# Antibody mutations against a carp V-set domain

Our target was an immunoglobulin V-set domain-containing protein from the common carp, Cyprinus carpio carpio.

Target sequence: MEGESVTLNTDVTEIHKHDDILWKYGAEKSLIAKINQETGNSSTYDVPDGRFRDRLKLDDQTGSLTITNITTQHAGLYEVKIAAAKLSSKTFILSVFQRGQCLE

Starting antibody Fv: VH: DVQLQESGPGLVKPSQSLSLTCSVTGYSVTSGDRLSWIRQFPGNKLEWMGYINSGGNTNFNPSLKSRFSITRDTSKNQFFLKLNSVTTEDTATYYCTRDDSEIDVEEFWGQGTSVTVSS VL: DIQLTQTTSSLSASLGDRVTISCRASQDVAGLLNWYQQKPDGTVKLLIYYARYLHSGVPSRFTASGSGRDYSLAISNLEQEDIATYFCQQDFEPPLTFGGGTKLEIK

Structure prediction before any mutation:
């Protein structure tokens, strides 16, 4: 679905106090987004080639990640880690095609 | 119970290649985690050398340039370090490590093996 | 490369004391900073990951905090087993780097 926005859902309705949310991308597991629960701040980060610049939005309540204006460069493995009393994670494989095929 | 054990020669002459083996138990070297080499110089400085992941992709410290490689042997559940053209500055204790797949942090460390490079 | 500076290379303290070890990164590491304990025999154990989370099996008298470039590890109610060298380590971007270490002695 090239050129569209995609949201990777954590399936969390509300982030609890002291939960950090970390989004990692690719085989190198690069950090691309984080919510710091102590400060309430969310931050997004780029990778060296700049493919995520100005394209990431993070939902402060759920920790879900939205990627806007996706291209084939944004395909790959995404992982969210929710660091609370017990660490949990969820993995996404994003496939991008020039004509909108469903994410598998 | 994940365990890592380094083995190899304790003494290597300058200009030769250093080869070390990490033997892994309680965990498959083909699992989805990073397997790394880290060394500690005299004076306690730690240097990350690089990793190999489950897909066989590697990432090496640029300070080692093309001298360094990591390979694995899935049939023996081992992974290996090779460092070419060693000098006395490569004298160190070498650790093999594995990250924890849930936290992506180097959780499991071998006991370390001391390597001296001298003529 | 991201440099991590532990300005205190050694500490001496008494049993039961509280000590704090500092680590400053040369740039923002976004809380991807871990703390390791190296015992005198060379054994290395993970204490804290992601700047503040206690690794399984680590006593609750270990705590940590920090953000951006500035991080700290605190050890309360010091025990004899805490004699070790403590390293910070960043995992924000390769190459992964370590602080120079802080050696803790009890006297």

The site spanned target strands bearing lysines K24, K34 and K81, hydrophobic L22, L31, Y45 and L87, and acidic D20, along with loop residues including H18, E28 and K29. Numbering runs sequentially along each chain. All structures and binding effects here came from computational prediction, with no bench measurement behind them.

## Heavy-chain I103→L

We begin in CDR-H3, where I103 rested against target L87. Leucine was predicted to leave stability essentially unchanged. It kept that contact, suggesting that either branched hydrocarbon fits. The starting design remained the running best.

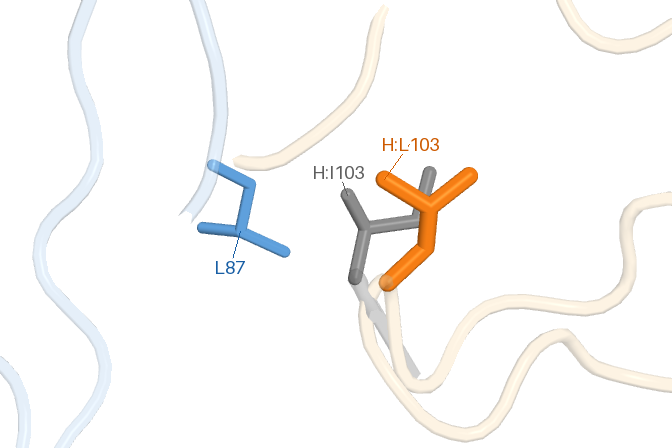
Heavy-chain I103→L beside target L87, with the old side chain gray, the new one orange and target residues blue. Only one of the repeated predictions is pictured each time, with dashes for its possible hydrogen bonds; the description keeps to bonds found in a majority of the models.

## Light-chain A30→W

This CDR-L1 alanine lay against target Y45 and made a backbone hydrogen bond to target K34. Tryptophan was predicted to destabilize the complex severely and was dropped. No reliable binding pose emerged; perhaps the large ring lacked room.

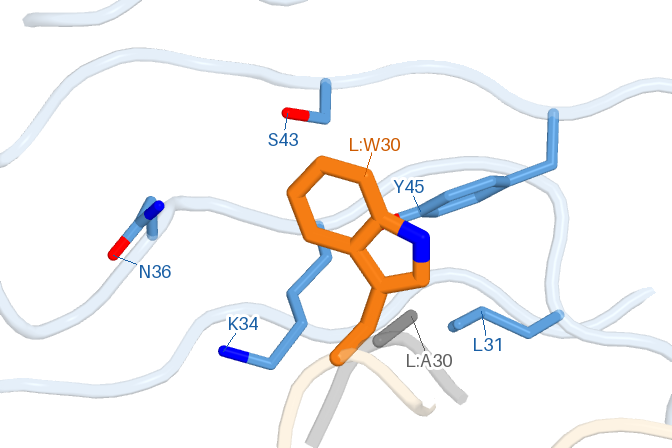
Light-chain A30→W near target L31, K34 and Y45.

## Heavy-chain E102→W

In CDR-H3, E102 made a backbone hydrogen bond to target K81. The prediction for tryptophan was strong destabilization, so glutamate stayed. With the antibody's placement uncertain, crowding by the rigid ring was only a guess.

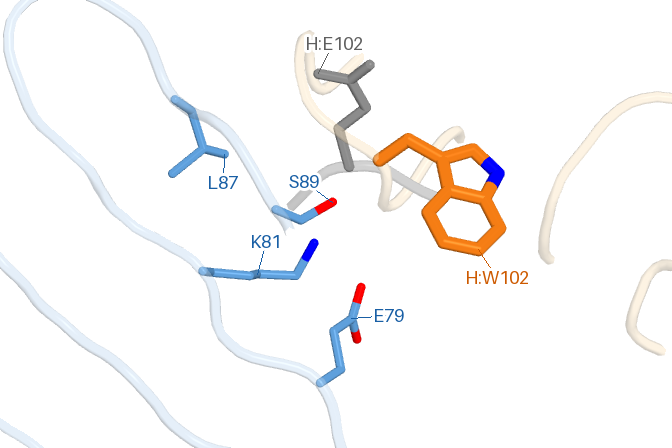
Heavy-chain E102→W near target K81, L87 and S89.

## Heavy-chain D104→F + light-chain Y53→L

D104, in CDR-H3, formed salt bridges with target K24, K29 and K81, despite the like charge of target E79 nearby. Y53, in CDR-L2, packed against and hydrogen-bonded to target D20 and A83.

Together, the mutations were predicted to destabilize the complex greatly and were discarded. The mutant had no dependable pose. Both removed polar groups, so either could have been responsible.

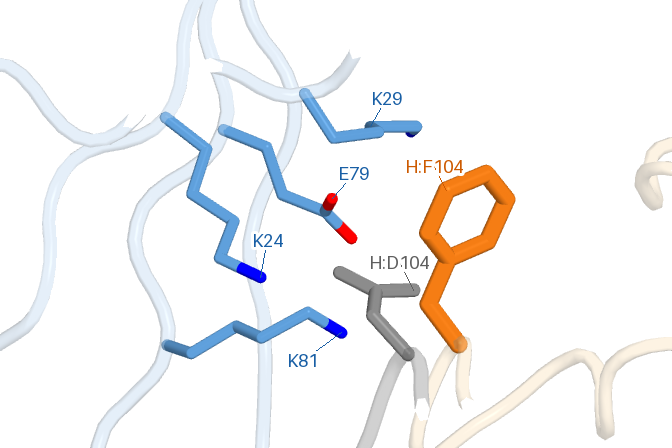
Heavy-chain D104→F among target K24, K29, E79 and K81.

## Light-chain G31→E + Y53→R

G31, in CDR-L1, only grazed target K34, while Y53 held its contacts with target D20 and A83. This pair was predicted to stabilize the complex and became the running best.

E31 formed a salt bridge with target K34 and a hydrogen bond to N36. R53 paired with target D20, packed against A83 and hydrogen-bonded to the backbone of H18, A83 and A84. Light-chain Y50 lost its hydrogen bond to target K24. Matching opposite charges probably helped, though neither mutation was tested alone.

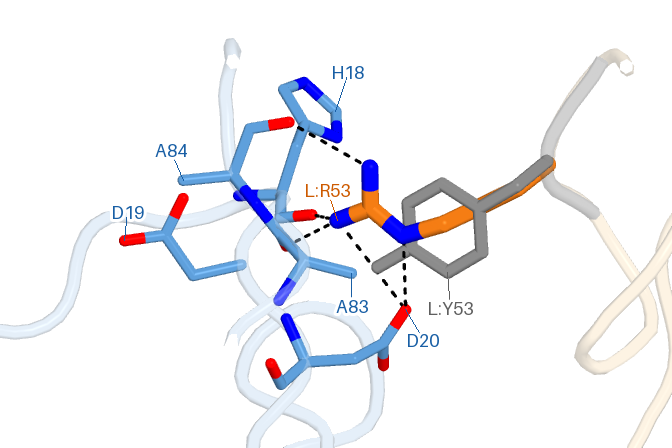
Light-chain Y53→R near target H18, D20, A83 and A84.

## Heavy-chain D104→Y + light-chain A30→Y

D104 still engaged the target's lysine cluster, and A30 touched target Y45. Against the new running best, the tyrosines were predicted to be heavily destabilizing and were not kept. No trustworthy pose was found, leaving lost charge and added bulk both plausible causes.

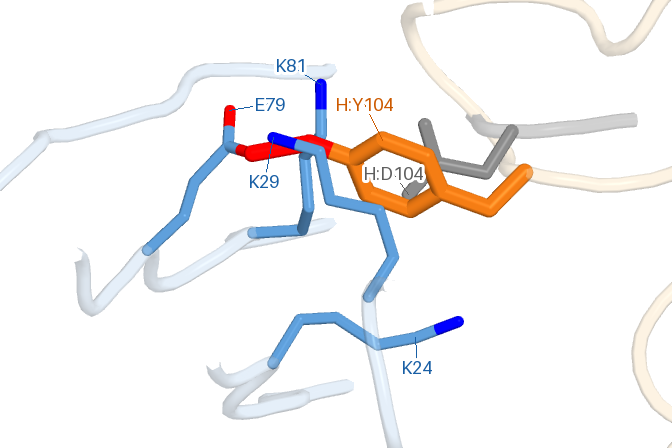
Heavy-chain D104→Y among target K24, K29, E79 and K81.

## Heavy-chain Y51→F + light-chain A30→T

Y51, in CDR-H2, brushed target E28, and A30 sat against target Y45. Modelling indicated a destabilized complex, so the running best stood.

F51 had no consistent target contact. T30 retained the Y45 packing and made a backbone hydrogen bond to target K34. These contacts did not explain the decline or single out either mutation.

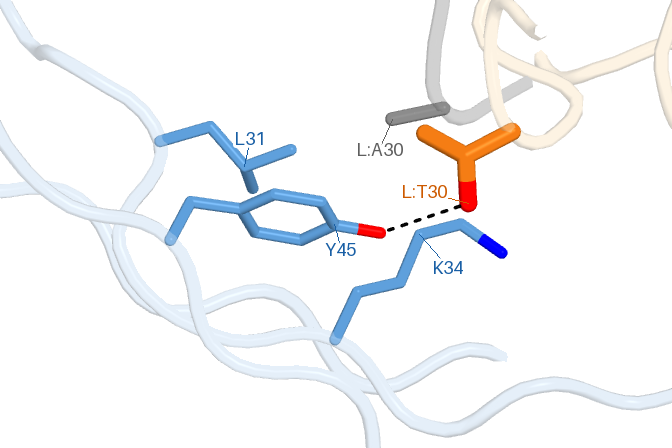
Light-chain A30→T near target L31, K34 and Y45.

## Heavy-chain N59→R

N59, also in CDR-H2, scarcely reached target E28. Predicted stability hardly moved with arginine, and asparagine stayed. R59 did form a salt bridge with E28, but an exposed charge pair may barely repay the cost of shedding water.

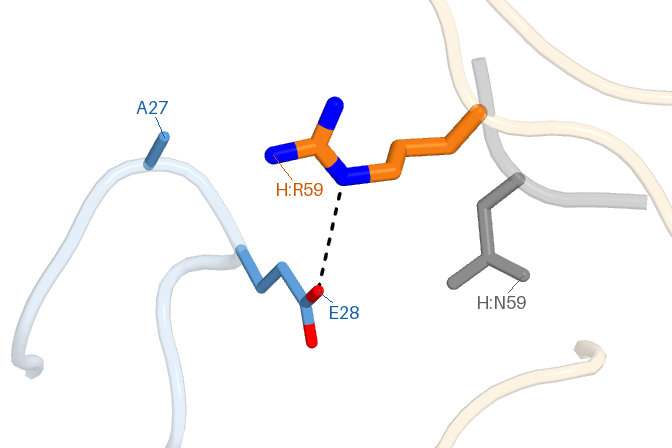
Heavy-chain N59→R beside target A27 and E28.

## Heavy-chain D104→Y

Here the aspartate bridging target K24, K29 and K81 was replaced alone. A large destabilization was predicted, and the mutant was set aside. Its pose was again unresolved. This mutation sufficed without light-chain A30→Y, suggesting that the lysines favor a compact negative charge over an aromatic ring.

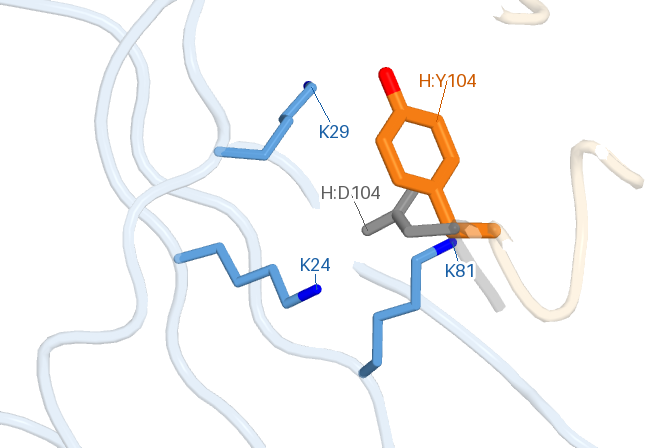
Heavy-chain D104→Y among target K24, K29 and K81.

## Heavy-chain N59→S + light-chain Y50→R

N59 lightly touched target E28, while Y50, in CDR-L2, packed against target L22 and A83. The combination was predicted to destabilize the complex sharply and went no further.

S59 hydrogen-bonded to target E28, but R50 kept only the L22 contact. Light-chain R52 lost its salt bridge to target D20, and light-chain R53 its packing on A83. Another arginine may have disturbed this already positive loop, although the serine could also have contributed.

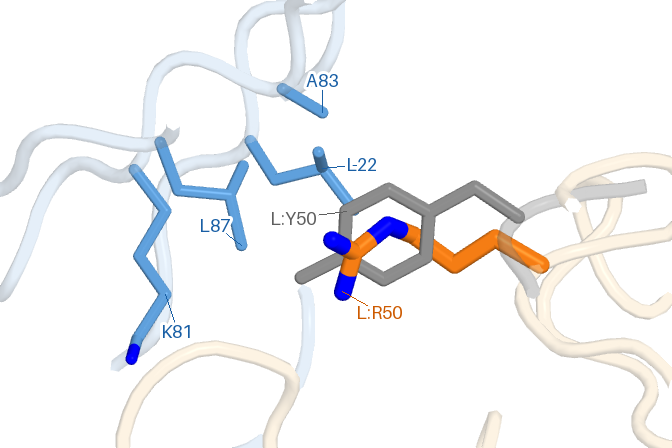
Light-chain Y50→R near target L22, K81, A83 and L87.

## Light-chain Y50→W

The same tyrosine, lying against target L22 and A83, next became tryptophan. This was predicted to stabilize the complex, giving a new running best. W50 packed against target L22, K81 and L87. Its broader ring probably covered more of the leucines and the lysine's hydrocarbon stem.

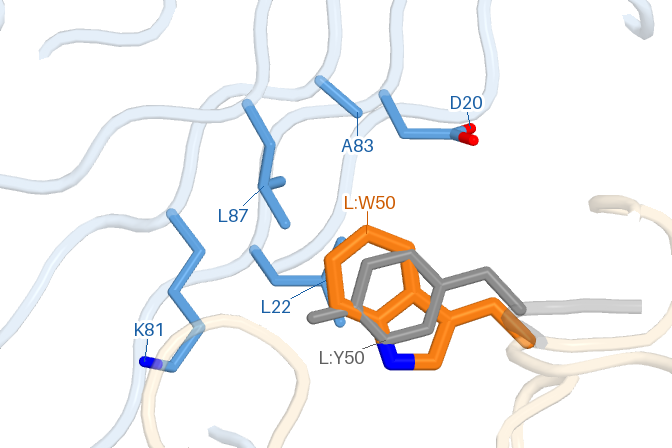
Light-chain Y50→W near target D20, L22, K81, A83 and L87.

## Heavy-chain R34→D

R34, in CDR-H1, made only glancing contact with target E28. Reversing its charge was predicted to destabilize the complex, so arginine was retained.

D34 gained a salt bridge with target K29. However, heavy-chain D104 lost its packing on K29, heavy-chain E102 its backbone bond to target K81, and light-chain R53 its bond to the target A83 backbone. Those losses apparently outweighed the gain.

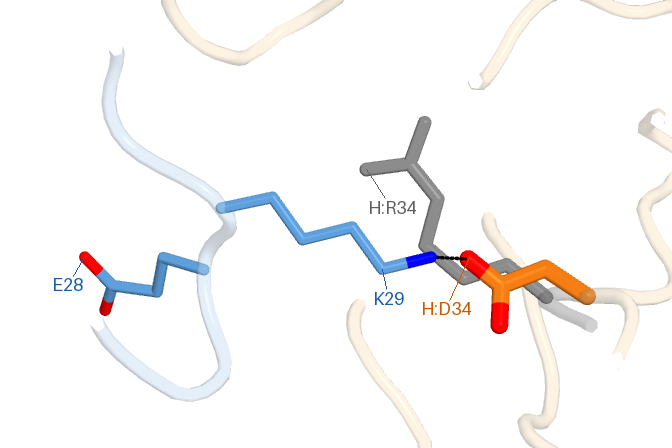
Heavy-chain R34→D beside target E28 and K29.

## Heavy-chain Y51→W + light-chain F92→Y

Y51 skimmed target A27 and E28, and F92, in CDR-L3, lay against target L31 and Y45. The pair was predicted neither to stabilize nor to destabilize the complex appreciably, and was not adopted.

W51 packed against target E28 and Y92 preserved the phenylalanine's contacts, while light-chain E31 lost packing on target K34. Small gains and losses may have cancelled.

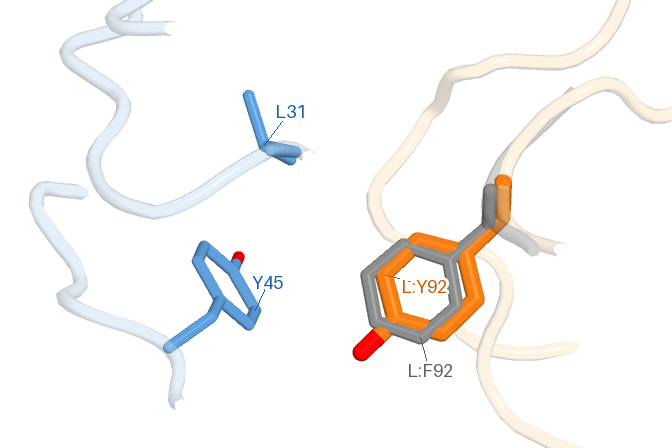
Light-chain F92→Y beside target L31 and Y45.

## Light-chain P94→Y

This CDR-L3 proline had no lasting contact with the target. With tyrosine, computed stability stayed about level, and the running best held. Y94 only just reached target E28, probably too little contact to matter.

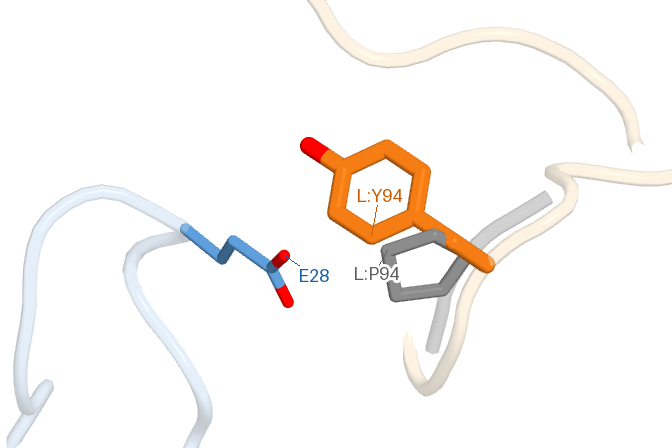
Light-chain P94→Y near target E28.

## Heavy-chain E102→L

By now E102 packed against target L87 as well as making its backbone bond to target K81. Leucine was predicted to stabilize the complex and was carried forward.

L102 packed against target L87 and S88, without the K81 bond. Light-chain Y49 gained contact with target L87 and light-chain W50 with target D20, while light-chain E31 lost packing on target K34. Given the earlier tryptophan result, this spot seemed to suit a hydrophobic side chain of moderate size.

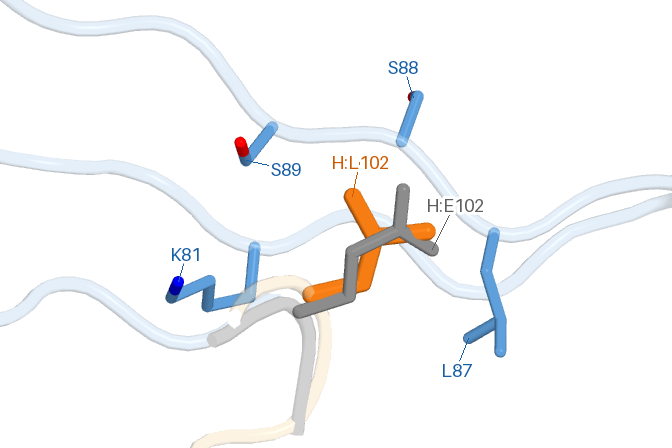
Heavy-chain E102→L near target K81, L87, S88 and S89.

## The final design

The overall best combined light-chain G31→E + Y50→W + Y53→R with heavy-chain E102→L.

Final sequence: VH: DVQLQESGPGLVKPSQSLSLTCSVTGYSVTSGDRLSWIRQFPGNKLEWMGYINSGGNTNFNPSLKSRFSITRDTSKNQFFLKLNSVTTEDTATYYCTRDDSLIDVEEFWGQGTSVTVSS VL: DIQLTQTTSSLSASLGDRVTISCRASQDVAELLNWYQQKPDGTVKLLIYWARRLHSGVPSRFTASGSGRDYSLAISNLEQEDIATYFCQQDFEPPLTFGGGTKLEIK

It was predicted to form a far more stable complex than the starting design, with moderate confidence in the modelled interface.

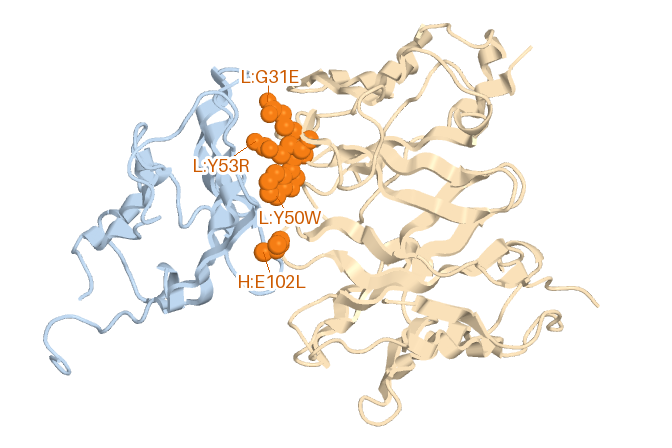
The final complex, with the target pale blue, the antibody pale orange and mutated side chains as orange spheres.

## What this target wants

The predictions favored matched charges around a hydrophobic patch. Heavy-chain D104 supplied a compact acid for target K24, K29 and K81. Light-chain E31 answered target K34, and light-chain R52 and R53 answered target D20, though the benefit of E31 and R53 was seen only jointly.

Around target L22 and L87, the models preferred a broad aromatic at light-chain 50 and medium aliphatic side chains at heavy-chain 102 and 103. Target Y45 was met by a small residue at light-chain 30 and an aromatic at light-chain 92.

The predictions argued against aromatics at heavy-chain 104, tryptophan at heavy-chain 102 or light-chain 30, aspartate at heavy-chain 34 and, less certainly, arginine at light-chain 50. Extra contacts with target E28 brought no predicted gain, and a new salt bridge was not, by itself, a sign of a better design.